# Substitutions in an antibody Fv directed at an Enterococcus glutaredoxin domain-containing protein

The site on this Enterococcus glutaredoxin domain-containing protein mixes positive charge with exposed hydrophobic surface. Lysines lie among aliphatic and aromatic side chains on helices and neighbouring loops, so a binder faces the problem of covering nonpolar groups while leaving the charges paired or solvated. All structures here are computed, and the effect of each substitution on binding is likewise calculated rather than measured.

Target sequence: MITLYCKTNCIQCKKTKLFLDAHRIPYIEKNIEEKEEFREEVKLYGFQSVPVLIPNASTGLNPWFGFHADELRKLKQK

Starting Fv: VH: QITLKESGPTLVKPTQTLTLTCTFSGFSLSTVSLEVSWIRQPPGKALEWLASIWSDDEKFYNPSLKSRLTVTKDTSKNQVVLTMTNMDPVDTATYYCARSEYSGFDYWGQGTLVTVSS VL: DIQMTQSPSSLSTSVGDRVTITCRASQDVYNNLAWYQQKPGKAPKLLIYDATSLESGVASRFSGSGSGTDFTFTISSLQPEDVATYFCQQIGIYPLTFGQGTKLEIK

Structure prediction before any mutation:
Amino acid sequence: MITLYCKTNCIQCKKTKLFLDAHRIPYIEKNIEEKEEFREEVKLYGFQSVPVLIPNASTGLNPWFGFHADELRKLKQK
Amino acid sequence: QITLKESGPTLVKPTQTLTLTCTFSGFSLSTVSLEVSWIRQPPGKALEWLASIWSDDEKFYNPSLKSRLTVTKDTSKNQVVLTMTNMDPVDTATYYCARSEYSGFDYWGQGTLVTVSS
Amino acid sequence: DIQMTQSPSSLSTSVGDRVTITCRASQDVYNNLAWYQQKPGKAPKLLIYDATSLESGVASRFSGSGSGTDFTFTISSLQPEDVATYFCQQIGIYPLTFGQGTKLEIK
């Protein structure tokens, strides 16, 4: 299961969600403004901001920060 | 080739409603993660973002102007339309439409100067 | 709202000089910052996106650095065609906001 960390009014978050939704790629959304633990999880992955996408372990892909169409296309192949 | 072009009246009287049309080619409003925006620039002054519209029809407005602004799209005509009510001389500016696919507006229309005067 | 404070407001320097323009955000925008060049009567032209990435077709003398709240735009060796106004913009959080601009002239 893909996890996407986000916040409100975040343009790159919007772009990432639009991509995932348009390609019917399921994900769990975690808004870092709702729980401090979500913000702490982002920091534990080594990031300072959102969006942060945690791919399925089966993909072999590393987590990333930001909107990256090229990385997102790799999720479609699975 | 991607192009955008603004069209509409160049002279508007105070209190009138301005309607501007952005006509584009070389991309589709159905493109995922694409934002089309209206941005204005008073003569000699900074750029001011007005509104954005996305492929899923979600819209965002400058909160200082939100009650006066409406943005819509017509995908079949490759158009985005801005409506701004109750125009005032301080609204005199060049109005641009622009698009962003990454973190920046990479394509802009040439702009249209709208003068608001009696 | 995130205010973008750009400095200096104007700059006059010589061909071949290094030009540095700064932009400060009132809140952390991480790398969600763009730099534009605007010549009189023309639309802005995107030079730098994601704070440091050079847009396709833009000369390599242009660069951007910084993250968070403090950003720098640099022209390594000023050319005559670089006379323009330069703007920063945060593009991470609505409402989108622009710096006031820096007018660059040649002595």

The prefixes H: and L: mark the binder's heavy and light chains, and unprefixed residues belong to the target. Numbering is sequential along each chain rather than following an antibody scheme. Each mutant is made from, and compared with, the best design so far, called the parent sequence.

1. With H:Glu101Asp, predicted binding holds steady. The glutamate in CDR-H3 only grazes Lys15 and Phe67, and the shorter aspartate makes no lasting contact. Elsewhere, H:Ser33 gains a hydrogen bond to the Leu18 backbone while H:Val32 loses contact with Ala22. The parent sequence is unchanged.

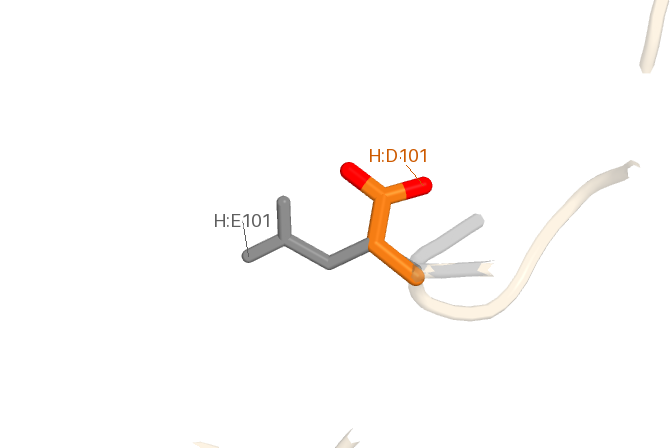
H:Glu101Asp is shown with the old binder laid onto the new pose, the old side chain gray and the new one orange; target residues, blue in close-ups, are too distant to appear here. Throughout, dashed lines are the polar contacts of just the one model drawn; the text counts only contacts that most of the models share.

2. By the model's reckoning, the H:Trp54Leu mutant binds about as well as the parent sequence. The CDR-H2 tryptophan lies against Ile11, Lys14, Lys15 and Leu18, whereas leucine reaches only Lys14. A new contact between L:Tyr30 and Phe65 may offset part of that loss. Tryptophan is retained.

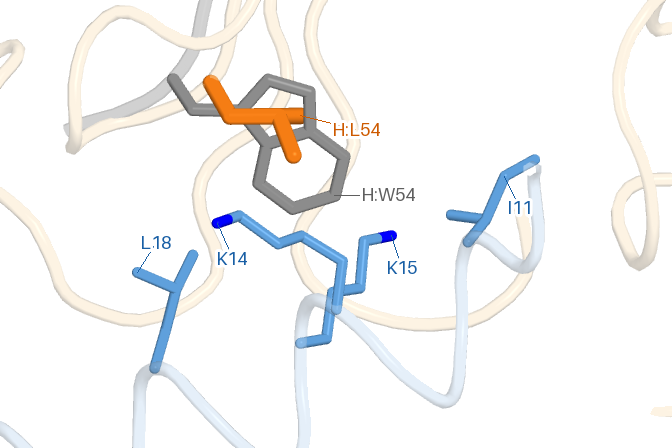
H:Trp54Leu is shown with target residues Ile11, Lys14, Lys15 and Leu18.

3. Predicted affinity for H:Glu58Trp declines from that of the parent sequence. This CDR-H2 glutamate rests against Lys14 and forms a salt bridge with it, which a bulky, neutral indole cannot do. The mutant cannot be placed reliably on the target and is set aside.

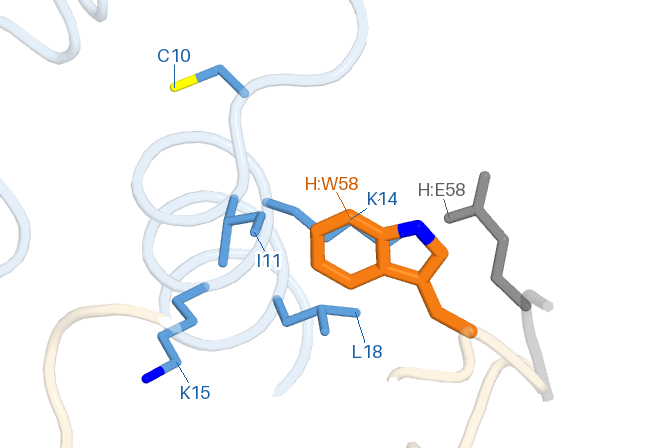
H:Glu58Trp is shown with Cys10, Ile11, Lys14, Lys15 and Leu18.

4. For H:Glu58Lys, the computed binding verdict is unfavorable. The substitution puts a positive charge where the partner of Lys14 was. No dependable pose emerges, so repulsion is only an inference, but both substitutions at this position remove the same salt bridge. Glutamate stays.

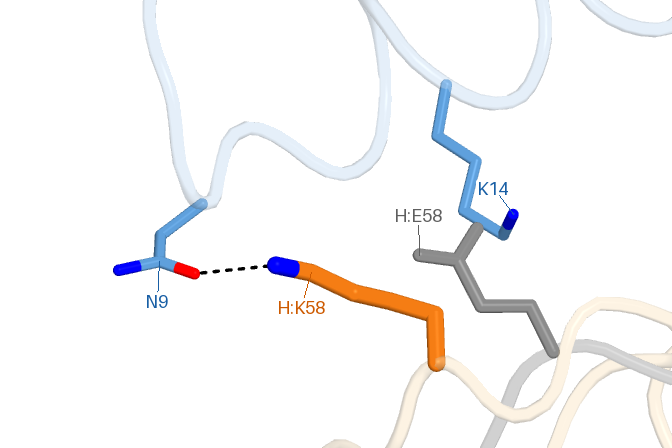
H:Glu58Lys is shown with Asn9 and Lys14.

5. With H:Asp56Tyr, predicted binding deteriorates. The aspartate, also in CDR-H2, pairs with Lys14 and touches Leu18. The tyrosine's contacts are uncertain, but the result suggests that an aromatic ring near Leu18 does not make up for the missing charge. The substitution is dropped.

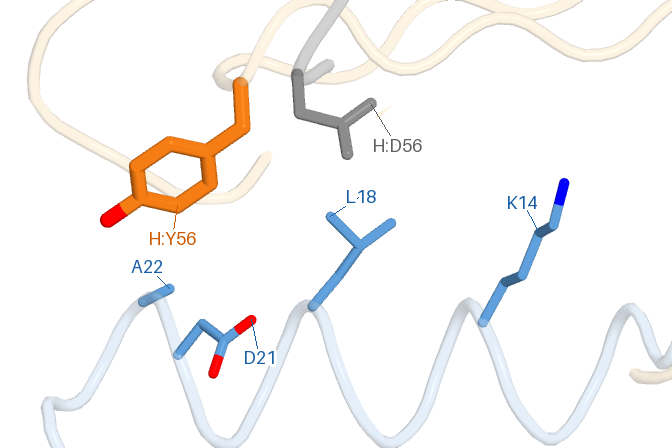
H:Asp56Tyr is shown with Lys14, Leu18, Asp21 and Ala22.

6. The double mutant H:Val32Pro with L:Gly92Asp is modelled as a stronger binder than the parent sequence. In CDR-H1, valine contacts Leu18, Phe19 and Ala22, while proline keeps only Ala22. In CDR-L3, aspartate preserves the glycine's main-chain hydrogen bond with Ile11 and adds a salt bridge to Lys7. The new charge pair is a plausible source of the gain, and proline may stiffen its loop, but the effects cannot be separated. Both substitutions are carried forward.

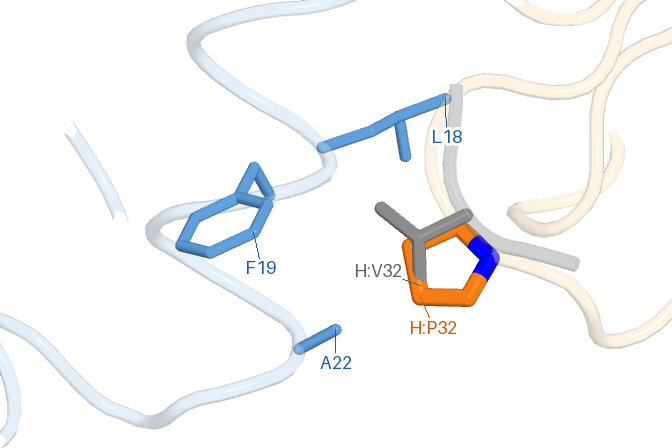
H:Val32Pro is shown with Leu18, Phe19 and Ala22.

7. Computed affinity for H:Trp54Ser falls below that of the parent sequence. In place of the tryptophan's broad contact with the helix, serine just brushes Lys14 and Leu18. H:Ser33 also loses its hydrogen bond to the Lys15 backbone and its packing against Lys15 and Phe67. Since leucine is tolerated in the earlier background, the position appears to need some nonpolar bulk. The mutant is not kept.

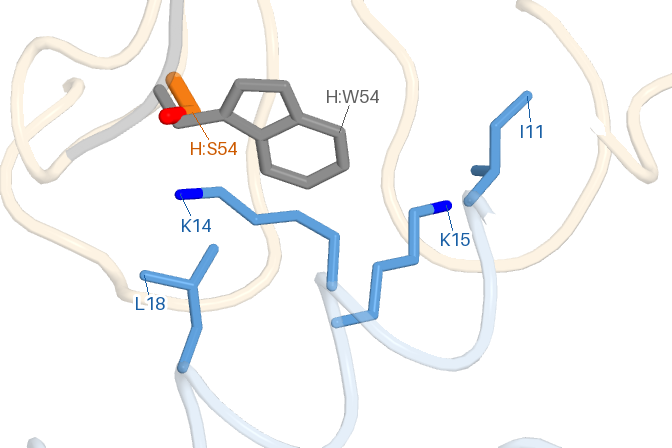
H:Trp54Ser is shown with Ile11, Lys14, Lys15 and Leu18.

8. For H:Trp54Lys with H:Ser100Tyr, the predicted binding verdict is strongly unfavorable. In the parent sequence, the tryptophan covers the helix around Lys14 and Lys15, and H:Ser100 in CDR-H3 hydrogen bonds to Lys15. The mutant has no trustworthy pose. An added positive charge could repel these lysines and tyrosine could crowd Lys15, but neither substitution can be blamed alone. Both are discarded.

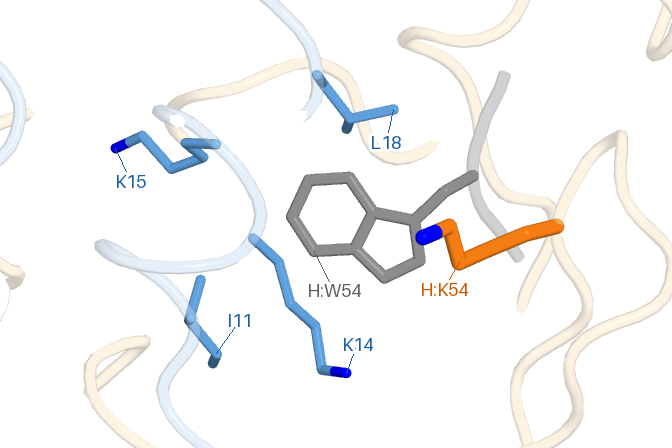
H:Trp54Lys is shown with Ile11, Lys14, Lys15 and Leu18.

9. With H:Ser103Asp, modelled binding is essentially unchanged. This CDR-H3 serine makes marginal contact with Gln12 and Lys15, and aspartate merely skims Lys15 without forming a salt bridge. Placing an acid near a lysine is apparently not enough. Serine remains.

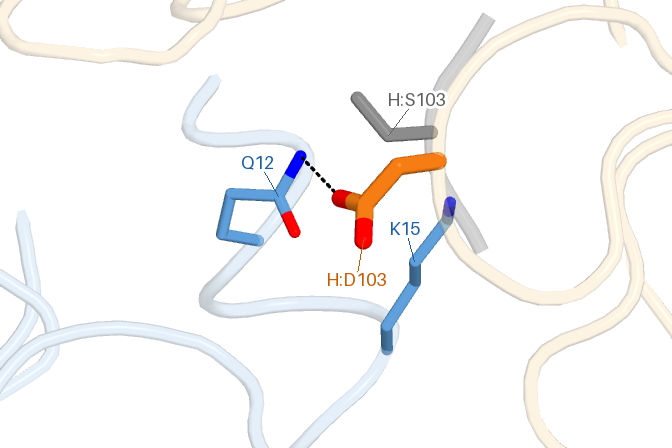
H:Ser103Asp is shown with Gln12 and Lys15.

10. The H:Trp54Phe mutant is expected to bind about as well as the parent sequence. Phenylalanine keeps the contacts with Lys14, Lys15 and Leu18 but gives up Ile11, and the H:Glu101 backbone loses a hydrogen bond to Lys15. A smaller ring seems sufficient to cover the leucine and the aliphatic stems of the lysines. The parent sequence keeps tryptophan.

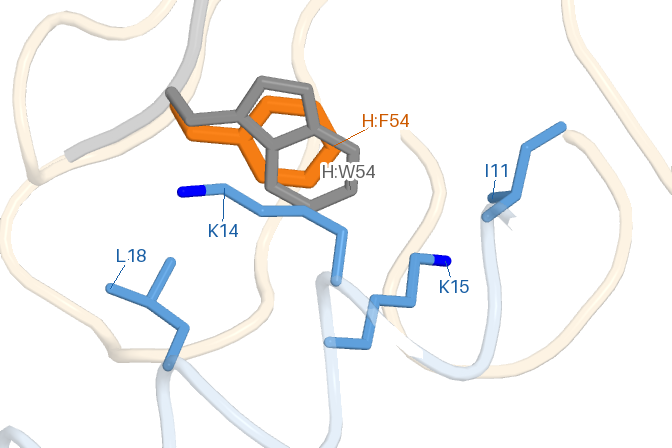
H:Trp54Phe is shown with Ile11, Lys14, Lys15 and Leu18.

11. Predicted affinity for H:Asp56Met drops far below that of the parent sequence. Methionine could in principle lie against Leu18 as aspartate does, but it cannot form the salt bridge with Lys14, and no reliable complex is obtained. Together with the tyrosine mutant, this points to the carboxylate as the important feature. Aspartate is retained.

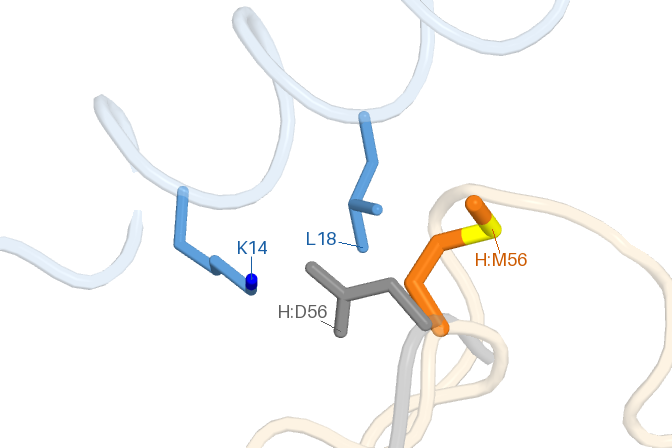
H:Asp56Met is shown with Lys14 and Leu18, with the mutant laid onto the earlier design's pose.

12. For L:Asp92Ile, the modelled binding verdict is unfavorable. The main-chain hydrogen bond with Ile11 survives, but the Lys7 salt bridge disappears. H:Ser33 also loses its packing against Lys15 and Phe67 and its bond to the Lys15 backbone. This supports a role for the acid in mutant 6, without showing what the proline contributes. The parent sequence stands.

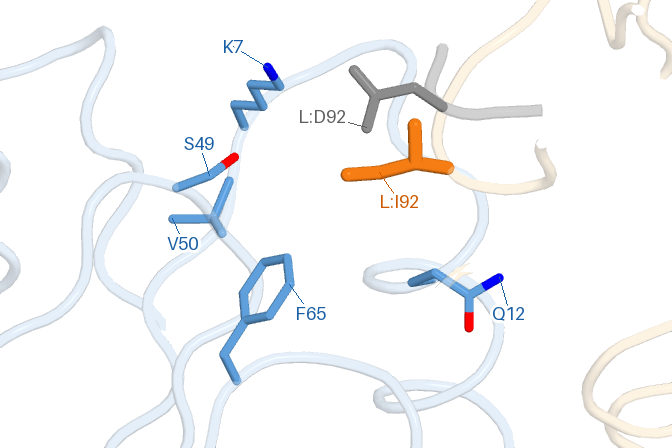
L:Asp92Ile is shown with Lys7, Gln12, Ser49, Val50 and Phe65.

13. With L:Ile91Thr, predicted binding improves. Both residues make only glancing contact with Ile11 from CDR-L3, so the local contacts do not explain the gain. The backbones of H:Ser33 and H:Ser100 acquire hydrogen bonds to Lys15 while the H:Ser100 side chain loses one, which may reflect a small resettling of the interface. Threonine enters the parent sequence.

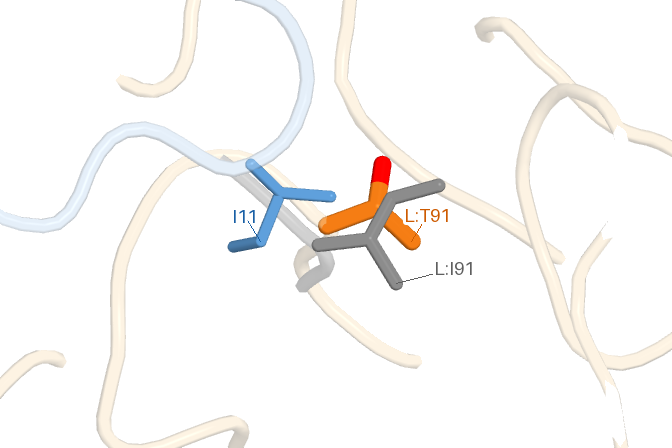
L:Ile91Thr is shown with Ile11.

14. By the model's reckoning, the L:Tyr30Ser mutant is a stronger binder than the parent sequence. The CDR-L1 tyrosine lies against Ser49, whereas serine contacts Phe65, and the H:Ser100 side chain regains its hydrogen bond to Lys15. A smaller residue may fit more easily against these target loops. The substitution is kept.

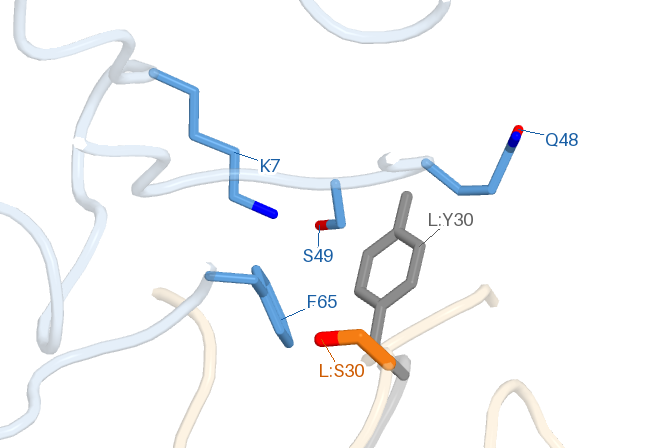
L:Tyr30Ser is shown with Lys7, Gln48, Ser49 and Phe65.

15. Computed affinity for H:Ser33Val rises above that of the parent sequence. The CDR-H1 serine hydrogen bonds with Lys15 and the Phe19 backbone and rests against Lys15 and Phe67. Valine instead packs against Lys15, Leu18 and Phe19, covering nonpolar surface that H:Val32 touches in the starting Fv, which plausibly outweighs the lost bonds. Elsewhere, H:Tyr102 gains contact with Ala69 and the L:Thr91 backbone bonds to Gln12, while the H:Ser100 and H:Glu101 backbones release Lys15. Valine is carried forward.

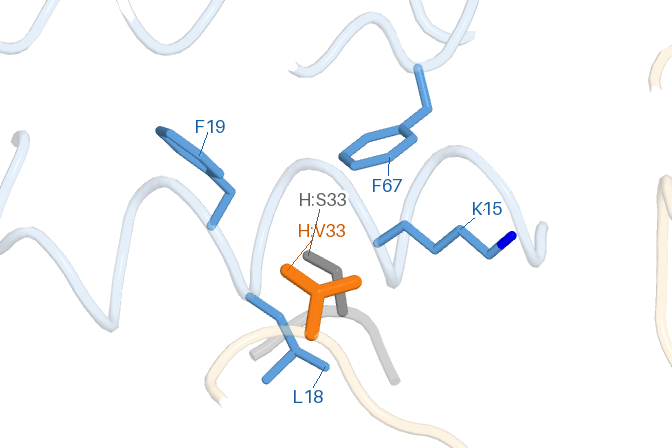
H:Ser33Val is shown with Lys15, Leu18, Phe19 and Phe67.

16. For L:Leu96Val, the predicted binding verdict is favorable. The CDR-L3 leucine sits against Ile11, which the shorter valine scarcely reaches, and L:Ser30 gains a hydrogen bond to Ser49. Reduced contact does not itself account for the improvement, so the effect may be indirect. The substitution is adopted.

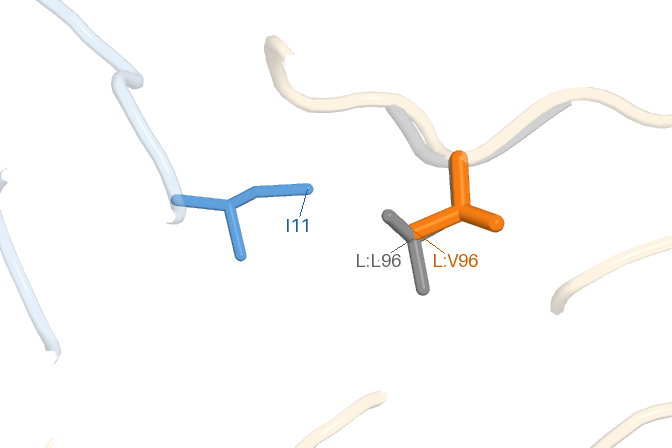
L:Leu96Val is shown with Ile11.

The best design overall is mutant 16, which combines H:Val32Pro, H:Ser33Val, L:Tyr30Ser, L:Ile91Thr, L:Gly92Asp and L:Leu96Val. It is predicted to bind far better than the starting Fv, and its interface is modelled with confidence.

Final Fv: VH: QITLKESGPTLVKPTQTLTLTCTFSGFSLSTPVLEVSWIRQPPGKALEWLASIWSDDEKFYNPSLKSRLTVTKDTSKNQVVLTMTNMDPVDTATYYCARSEYSGFDYWGQGTLVTVSS VL: DIQMTQSPSSLSTSVGDRVTITCRASQDVSNNLAWYQQKPGKAPKLLIYDATSLESGVASRFSGSGSGTDFTFTISSLQPEDVATYFCQQTDIYPVTFGQGTKLEIK

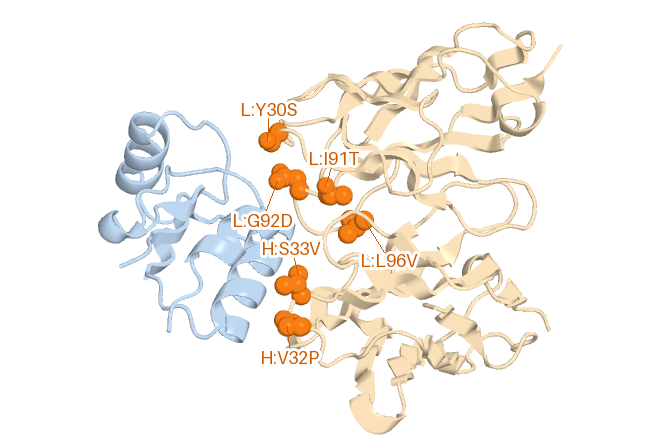
The whole final complex is shown with the target pale blue, the binder pale orange and the side chains that differ from the start as orange spheres.

For this target, the predictions favor acidic side chains placed to form salt bridges: H:Asp56 and H:Glu58 with Lys14, and L:Asp92 with Lys7. Along the helix they favor nonpolar cover, with valine at H:33 against Lys15, Leu18 and Phe19 and a sizeable hydrophobic residue at H:54, where phenylalanine and leucine each roughly match tryptophan. H:Pro32 on Ala22 and H:Tyr102 on Phe67 and Ala69 extend this surface, although neither is tested alone. CDR-L3 holds Asn9 and Ile11 through main-chain hydrogen bonds from L:Tyr94 and L:Asp92, and smaller side chains are preferred at other light-chain positions: serine at L:30, threonine at L:91 and valine at L:96. The predictions disfavor replacing the paired acids with hydrophobic residues, reversing the charge at H:58, shrinking H:54 to serine, and combining lysine at H:54 with tyrosine at H:100.